# A minibinder on the helical surface of an ArsR-type protein

The surface that the binder covers is made of several helical stretches and their adjoining loops, with hydrophobic side chains lying among polar and charged ones. It belongs to the target, an HTH arsR-type domain-containing protein from Pseudomonadota.

Target sequence: MLQMRPYKHPAASELLLERVLYALSDSIRLDIVRHLARVECATCGELDGGRPKSTVSHHFKVLREAGLVLTESTGTTLMNTLRRADIEARFPGLLSAILSQGAPTAGKAAAKKSQGEVKAR

The starting design is a 71-residue minibinder: SEEDEKKKAEILEKFEKKVNKLAKKAEKKGNERYLKLLEVAYNAAKNGAPHSTPDIYEKIADTIIKLLEAQ

Predicted starting complex, target first:
Amino acid sequence: MLQMRPYKHPAASELLLERVLYALSDSIRLDIVRHLARVECATCGELDGGRPKSTVSHHFKVLREAGLVLTESTGTTLMNTLRRADIEARFPGLLSAILSQGAPTAGKAAAKKSQGEVKAR
Amino acid sequence: SEEDEKKKAEILEKFEKKVNKLAKKAEKKGNERYLKLLEVAYNAAKNGAPHSTPDIYEKIADTIIKLLEAQ
């Protein structure tokens, strides 16, 4: 798939902890990051939470500049993905901690499924 | 819940003490960039508390401390 980058993104070697922590210090941006972790990619409209376009655009700018989000164009559509591998390589454990809501229970249930069925699920 | 908020307040207090210890060391060395990082980290932990359960919040706080100490 040919993808174009209409915005500048920091290289993985340029990631700064202070920029990443600043980006994650806002509830809206934290929601965006958690949403992107659940989906492969999303448009800004799919992630706006019903907020004004200018507000959402600002949040994505902060996320891109921190290196948390990659924005690419496919034709006329702008799609956003989480740069999870880059962030985890540079700041081990940070994103996994933020994204672990509910995950430990699911992991334990999977480990216990020697019976061949998912209980209650 | 009231219990969850108390637990998170205790976690933030513990985090703040660790950050303050790092800040005192950074002040003695005149490391202004690191002092700014510590301020950003404290605000991130404080602002993140309402959006996590206590268990997740503690993991995030501990991870931030590990990363700060590795800087």
């Amino acid at each position: 798939m040919l993808q174009m980058r209409p915005y500048k993104h920091p290289a993985a070697s340029e990631l700064l902890l202070e920029r990443v922590l600043y980006a994650l210090s806002d509830s809206i941006r934290l929601d965006i990051v958690r949403h992107l972790a659940r989906v492969e990619c999303a448009t800004c409209g799919e992630l706006d939470g019903g907020r004004p376009k200018s507000t959402v655009s600002h949040h994505f700018k902060v996320l891109r500049e921190a290196g948390l989000v990659l924005t690419e164009s496919t034709g006329t559509t702008l799609m956003n993905t989480l740069r999870r591998a880059d962030i985890e390589a540079r700041f081990p454990g940070l994103l996994s901690a933020i994204l672990s809501q509910g995950a430990p229970t699911a992991g334990k249930a999977a480990a216990k499924k020697s019976q061949g069925e998912v209980k209650a699920r | 819940s009231e219990e969850d908020e108390k637990k998170k307040a205790e976690i933030l207090e513990k985090f703040e003490k660790k950050v303050n210890k790092l800040a005192k060391k950074a002040e003695k060395k005149g490391n202004e960039r690191y002092l700014k990082l510590l301020e950003v980290a404290y605000n991130a932990a404080k602002n993140g508390a309402p959006h996590s359960t206590p268990d997740i919040y503690e993991k995030i706080a501990d991870t931030i401390i590990k990363l700060l100490e590795a800087q």

One part of the target site runs from L16 to R34 and includes L17, E18, L21, Y22, S25, S27 and L30. The other comprises F91, P92, G93, L94, A97, I98, S100 and Q101.

All structures and binding outcomes here are computed predictions, with no experiments behind them. Each mutant is made from, and compared with, the current lead, meaning the best design so far. Substitutions always refer to the binder.

## The faces of binder helices 2 and 3

Q: After L67->I, is the binder predicted to bind the target more or less avidly?

A: Less avidly, the prediction indicates. The substitution moves a side-chain branch closer to the backbone of helix 3. Neither the starting design nor the mutant can be placed reliably on the target, so contacts cannot explain the difference. The starting design remains the current lead.

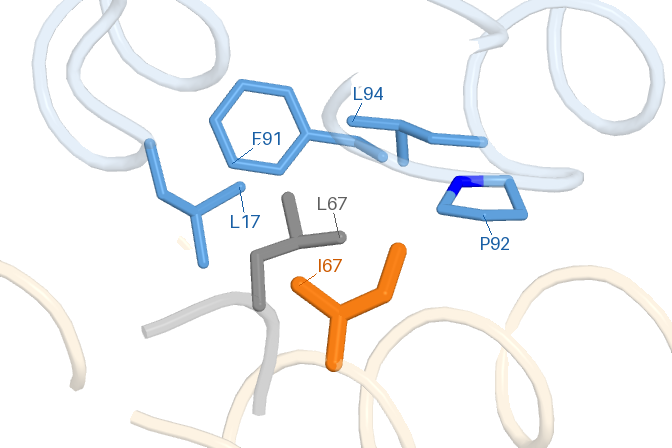
L67->I is shown with the old side chain in gray, the new one in orange, and target residues L17, F91, P92 and L94 in blue. Each close-up shows one of several predicted models, with close polar atoms joined by dashes; the text follows the consensus of the predictions, so the two can differ.

Q: Does the A44->L mutant enhance predicted binding to the target?

A: No, it reduces predicted binding. Leucine adds bulk to helix 2, perhaps more than this position can accommodate. With the binding arrangement uncertain both before and after, that is only a guess. The binder keeps A44.

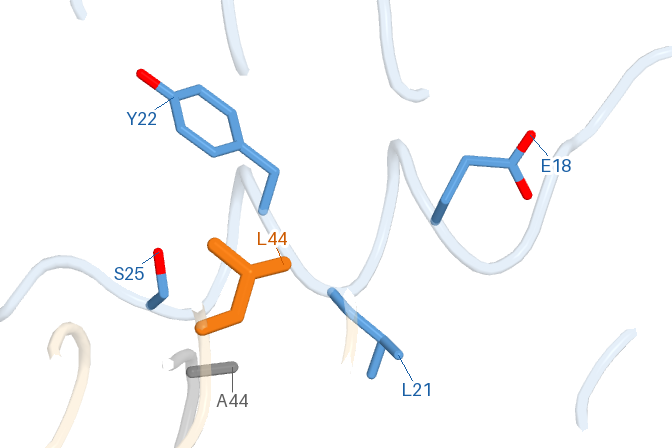
A44->L is shown with target residues E18, L21, Y22 and S25.

Q: Relative to the current lead, is the K59->E mutant modelled as a tighter or a looser binder?

A: Tighter, in the model. The binder now settles into a definite position, with its E59 on helix 3 resting against target A97. Reversing the charge may suit the local electrostatics, but E59 forms no salt bridge with the target, so the cause is unclear. K59->E is carried forward.

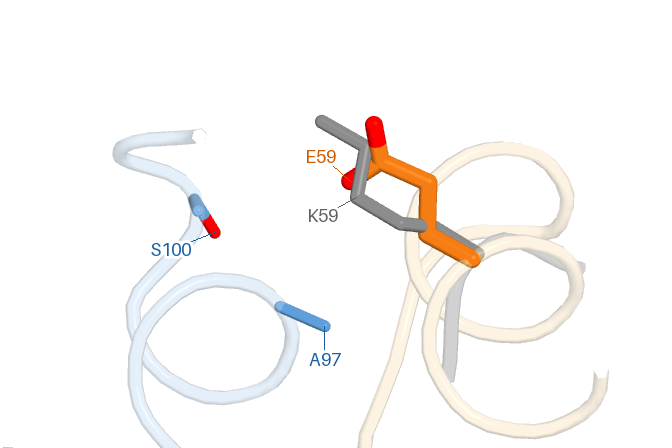
K59->E is shown with target residues A97 and S100.

## Along the target from L17 to R34

Q: Following H51->L, how does the binder compare with the current lead in predicted binding?

A: It is predicted to bind far worse. Binder H51, at the end of helix 2, lies against target S27 and L30 and makes a backbone hydrogen bond with target R34. With leucine, the binder has no dependable placement. Histidine's flat, polar ring probably suits this partly polar patch better than a branched hydrocarbon, and H51 stays.

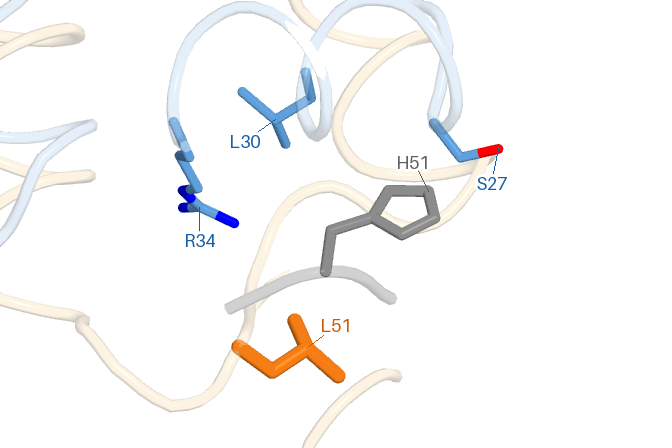
H51->L is overlaid on the earlier design's pose, with target residues S27, L30 and R34.

Q: True or false: V40->G strengthens predicted binding to the target.

A: False; predicted binding gets much weaker. Binder V40, on helix 2, nestles among target E18, L21 and Y22, whereas the mutant's position on the target is unresolved. Glycine removes the side chain that fills this space and also tends to loosen helices, either of which could account for the loss. V40 is retained.

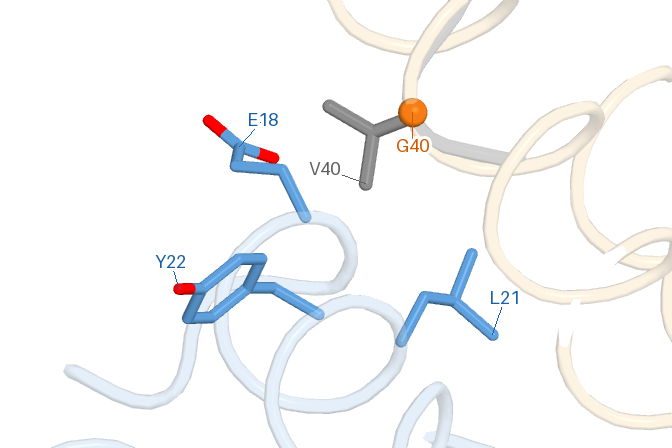
V40->G is overlaid on the earlier design's pose, with target residues E18, L21 and Y22.

## Where binder helix 3 meets the target

Q: Is the L68->E mutant predicted to bind less well than the current lead?

A: Yes, far weaker binding is predicted. Binder L68, near the end of helix 3, only grazes target L17, yet glutamate leaves the complex without a trustworthy arrangement. So light a contact hardly explains the loss. A charge here may disturb the binder's own packing or sit poorly beside hydrophobic neighbours. The substitution is dropped.

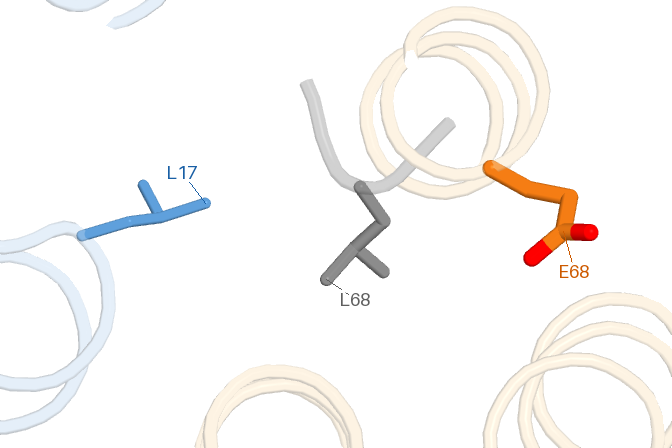
L68->E is overlaid on the earlier design's pose, with target residue L17.

Q: After L68->I, is the binder expected to bind more or less avidly?

A: More avidly, the prediction suggests. Isoleucine brushes target L17 just as leucine does, and elsewhere binder H51 loses its contact with target S27. These contacts do not explain the gain, though a differently shaped hydrophobic side chain might fit the binder's own fold better. L68->I joins K59->E in the current lead.

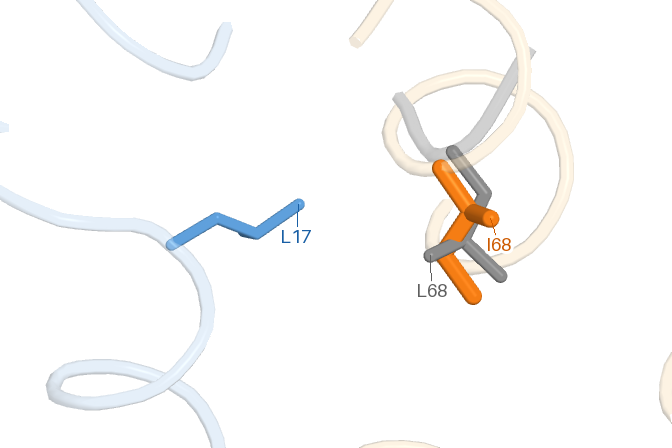
L68->I is shown with target residue L17.

Q: Does the I60->P mutant enhance modelled binding?

A: No, it sharply reduces modelled binding. Binder I60 presses against target A97 and I98, and the mutant finds no clear seat on the target. Proline lacks the backbone amide hydrogen that a helix relies on, so it probably distorts helix 3 as well as removing a hydrophobic contact. I60 stays.

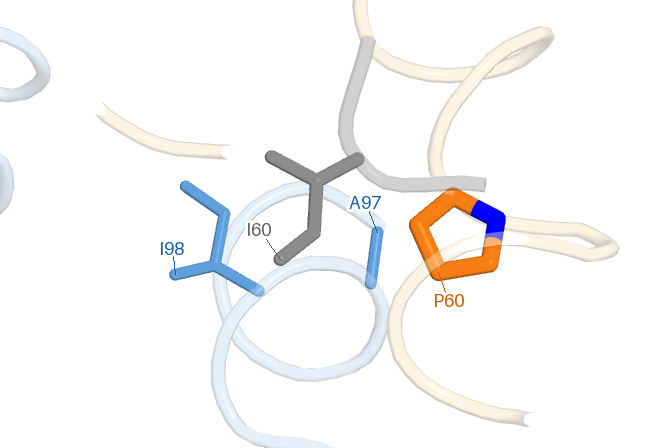
I60->P is shown with target residues A97 and I98.

Q: Relative to the current lead, is the L67->R mutant predicted to be a tighter or a looser binder?

A: Much looser, by prediction. In the current lead, binder L67 sits in a hydrophobic cluster formed by target L17, F91 and L94, linking both parts of the site. With arginine, no reliable complex emerges. Burying a long, charged side chain among these residues is likely to be costly, and L67 is kept.

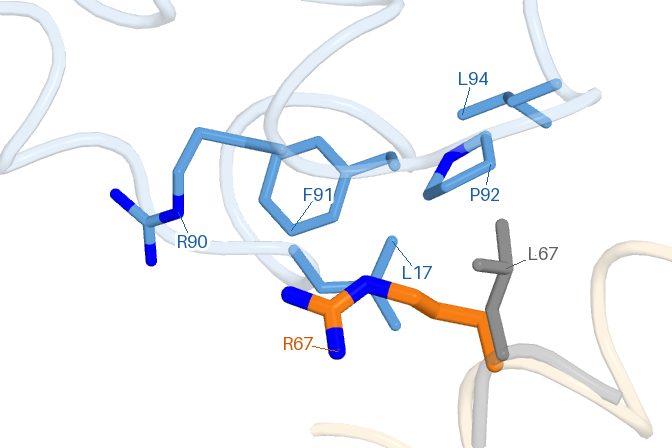
L67->R is overlaid on the earlier design's pose, with target residues L17, R90, F91, P92 and L94.

Q: Following I68->V, how does computed binding compare with that of the current lead?

A: The mutant is computed to bind worse. Both side chains just skim target L17, so the contacts offer no explanation. Valine keeps isoleucine's branching but is one carbon smaller. Taken with the leucine and glutamate results, this suggests that hydrophobic volume and shape both matter here. The binder retains I68.

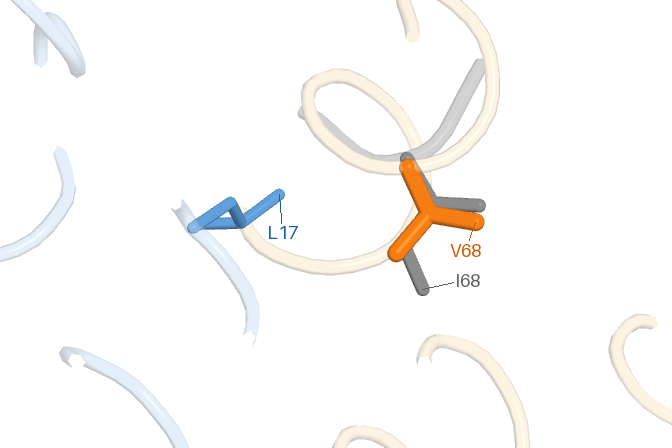
I68->V is shown with target residue L17.

Q: True or false: I64->F strengthens modelled binding.

A: False; modelled binding becomes far weaker. Binder I64, on helix 3, meets target L21, while the phenylalanine mutant cannot be positioned with any certainty. Both side chains are hydrophobic, so the likely problem is fit: the larger, rigid ring may crowd the helices apart. I64 remains.

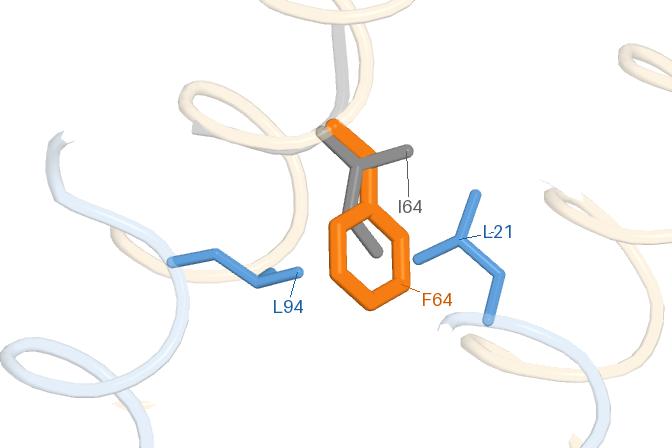
I64->F is overlaid on the earlier design's pose, with target residues L21 and L94.

Q: Would the L67->V mutant be expected to bind less well than the current lead?

A: Yes, much weaker binding is expected. Leucine reaches target L17, F91 and L94, but with valine the binding arrangement becomes uncertain. Valine may be too short for the cluster. Since isoleucine also fares worse in the starting design, branching next to the backbone may be a further handicap. L67 is kept again.

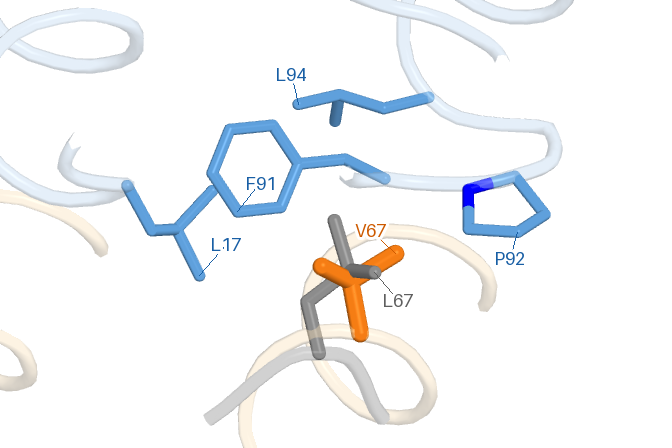
L67->V is shown with target residues L17, F91, P92 and L94.

## Binder helix 2 and the loop that follows it

Q: After L37->P, is the binder predicted to hold the target more or less avidly?

A: Far less avidly, it seems from the model. Binder L37 leans on target L17 and E18, and the mutant has no well-defined place on the target. Proline probably kinks helix 2 close to other interface residues, in addition to giving up leucine's reach. The current lead is unchanged.

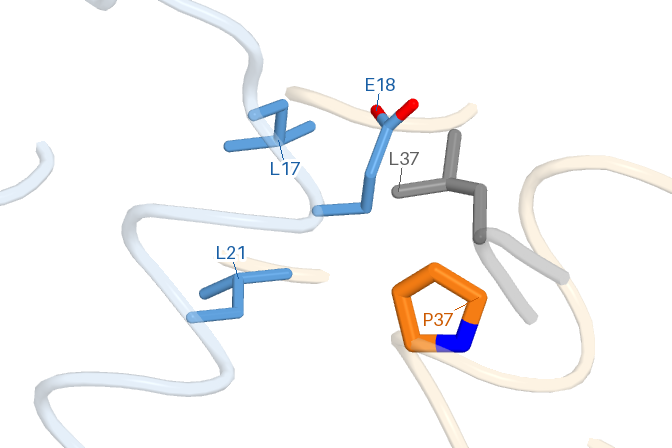
L37->P is shown with target residues L17, E18 and L21.

Q: Does the S52->Y mutant enhance predicted binding?

A: Yes, it greatly enhances predicted binding. Binder S52, in the loop between helices 2 and 3, makes only glancing contact with target R34. Tyrosine instead lies against target I98 and Q101. Next door, binder H51 gains packing against target S27 and L30 and a backbone hydrogen bond with target R34, contacts also seen in the earlier K59->E design.

The large ring plausibly fills space that serine leaves empty and steadies this end of the binder. S52->Y is carried forward.

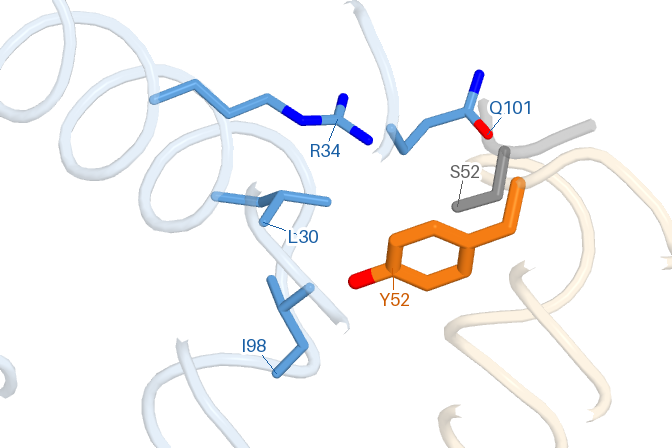
S52->Y is shown with target residues L30, R34, I98 and Q101.

Q: Relative to the current lead, is the Y52->F mutant expected to be a tighter or a looser binder?

A: Neither; predicted affinity is about the same. Phenylalanine keeps the contacts with target I98 and Q101 and also reaches target L30. This suggests that the aromatic ring supplies the benefit and that tyrosine's hydroxyl adds little. The current lead keeps Y52.

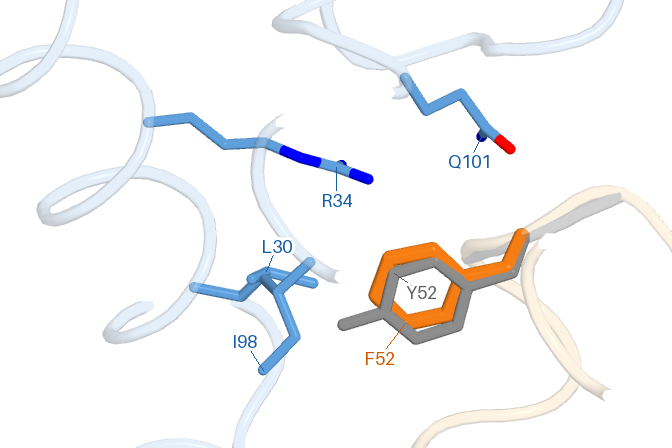
Y52->F is shown with the old binder overlaid on the new pose, beside target residues L30, R34, I98 and Q101.

Q: Following L37->I, how does the binder compare with the current lead in modelled binding?

A: It binds worse in the model. Leucine touches target L17 and E18, whereas isoleucine keeps only E18. Farther away, binder Y52 loses contact with target Q101. The altered branching may cost local hydrophobic packing and shift how the binder sits. L37 stays.

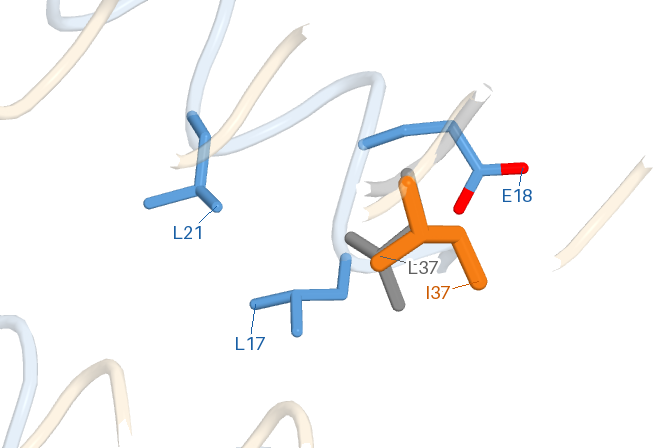
L37->I is shown with target residues L17, E18 and L21.

## The interface as a whole

The best design overall is K59->E + L68->I + S52->Y. It has a confidently modelled interface and is predicted to bind far better than the starting design.

Final sequence: SEEDEKKKAEILEKFEKKVNKLAKKAEKKGNERYLKLLEVAYNAAKNGAPHYTPDIYEEIADTIIKLIEAQ

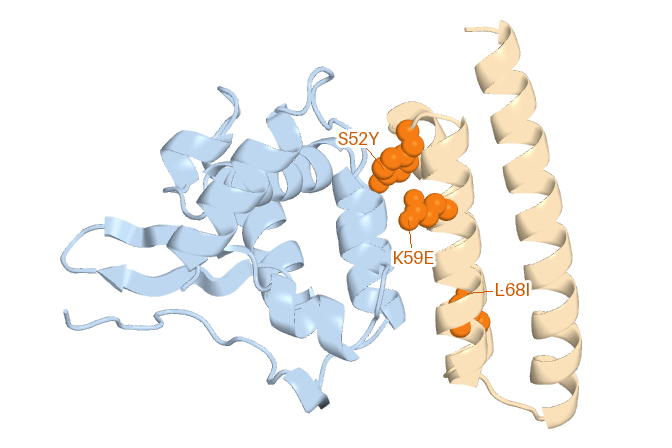
The whole final complex is shown with the target in pale blue, the binder in pale orange, and the side chains that differ from the start as orange spheres.

The predictions favor a closely fitted hydrophobic face across binder helices 2 and 3. On helix 2, binder L37, V40 and A44 together cover target L17, E18, L21 and Y22. On helix 3, binder I60 meets target A97 and I98, binder I64 meets target L21, and binder L67 occupies the cluster of target L17, F91 and L94. Leucine is preferred over isoleucine at binder positions 37 and 67, while the reverse holds at 68.

Around this core, the predictions favor histidine at binder position 51, an aromatic ring at 52 and glutamate over lysine at 59. Binder R33 forms a salt bridge with target E18, and binder T53 hydrogen-bonds to target Q101, although no mutant tests their importance.

The predictions argue against proline or glycine at the helical contact positions tested, and against charge at binder positions 67 and 68. They also disfavor extra bulk at 44 and 64 and smaller side chains at 40, 67 and 68. On this target, a hydrophobic side chain appears to help only when its size and shape suit its position.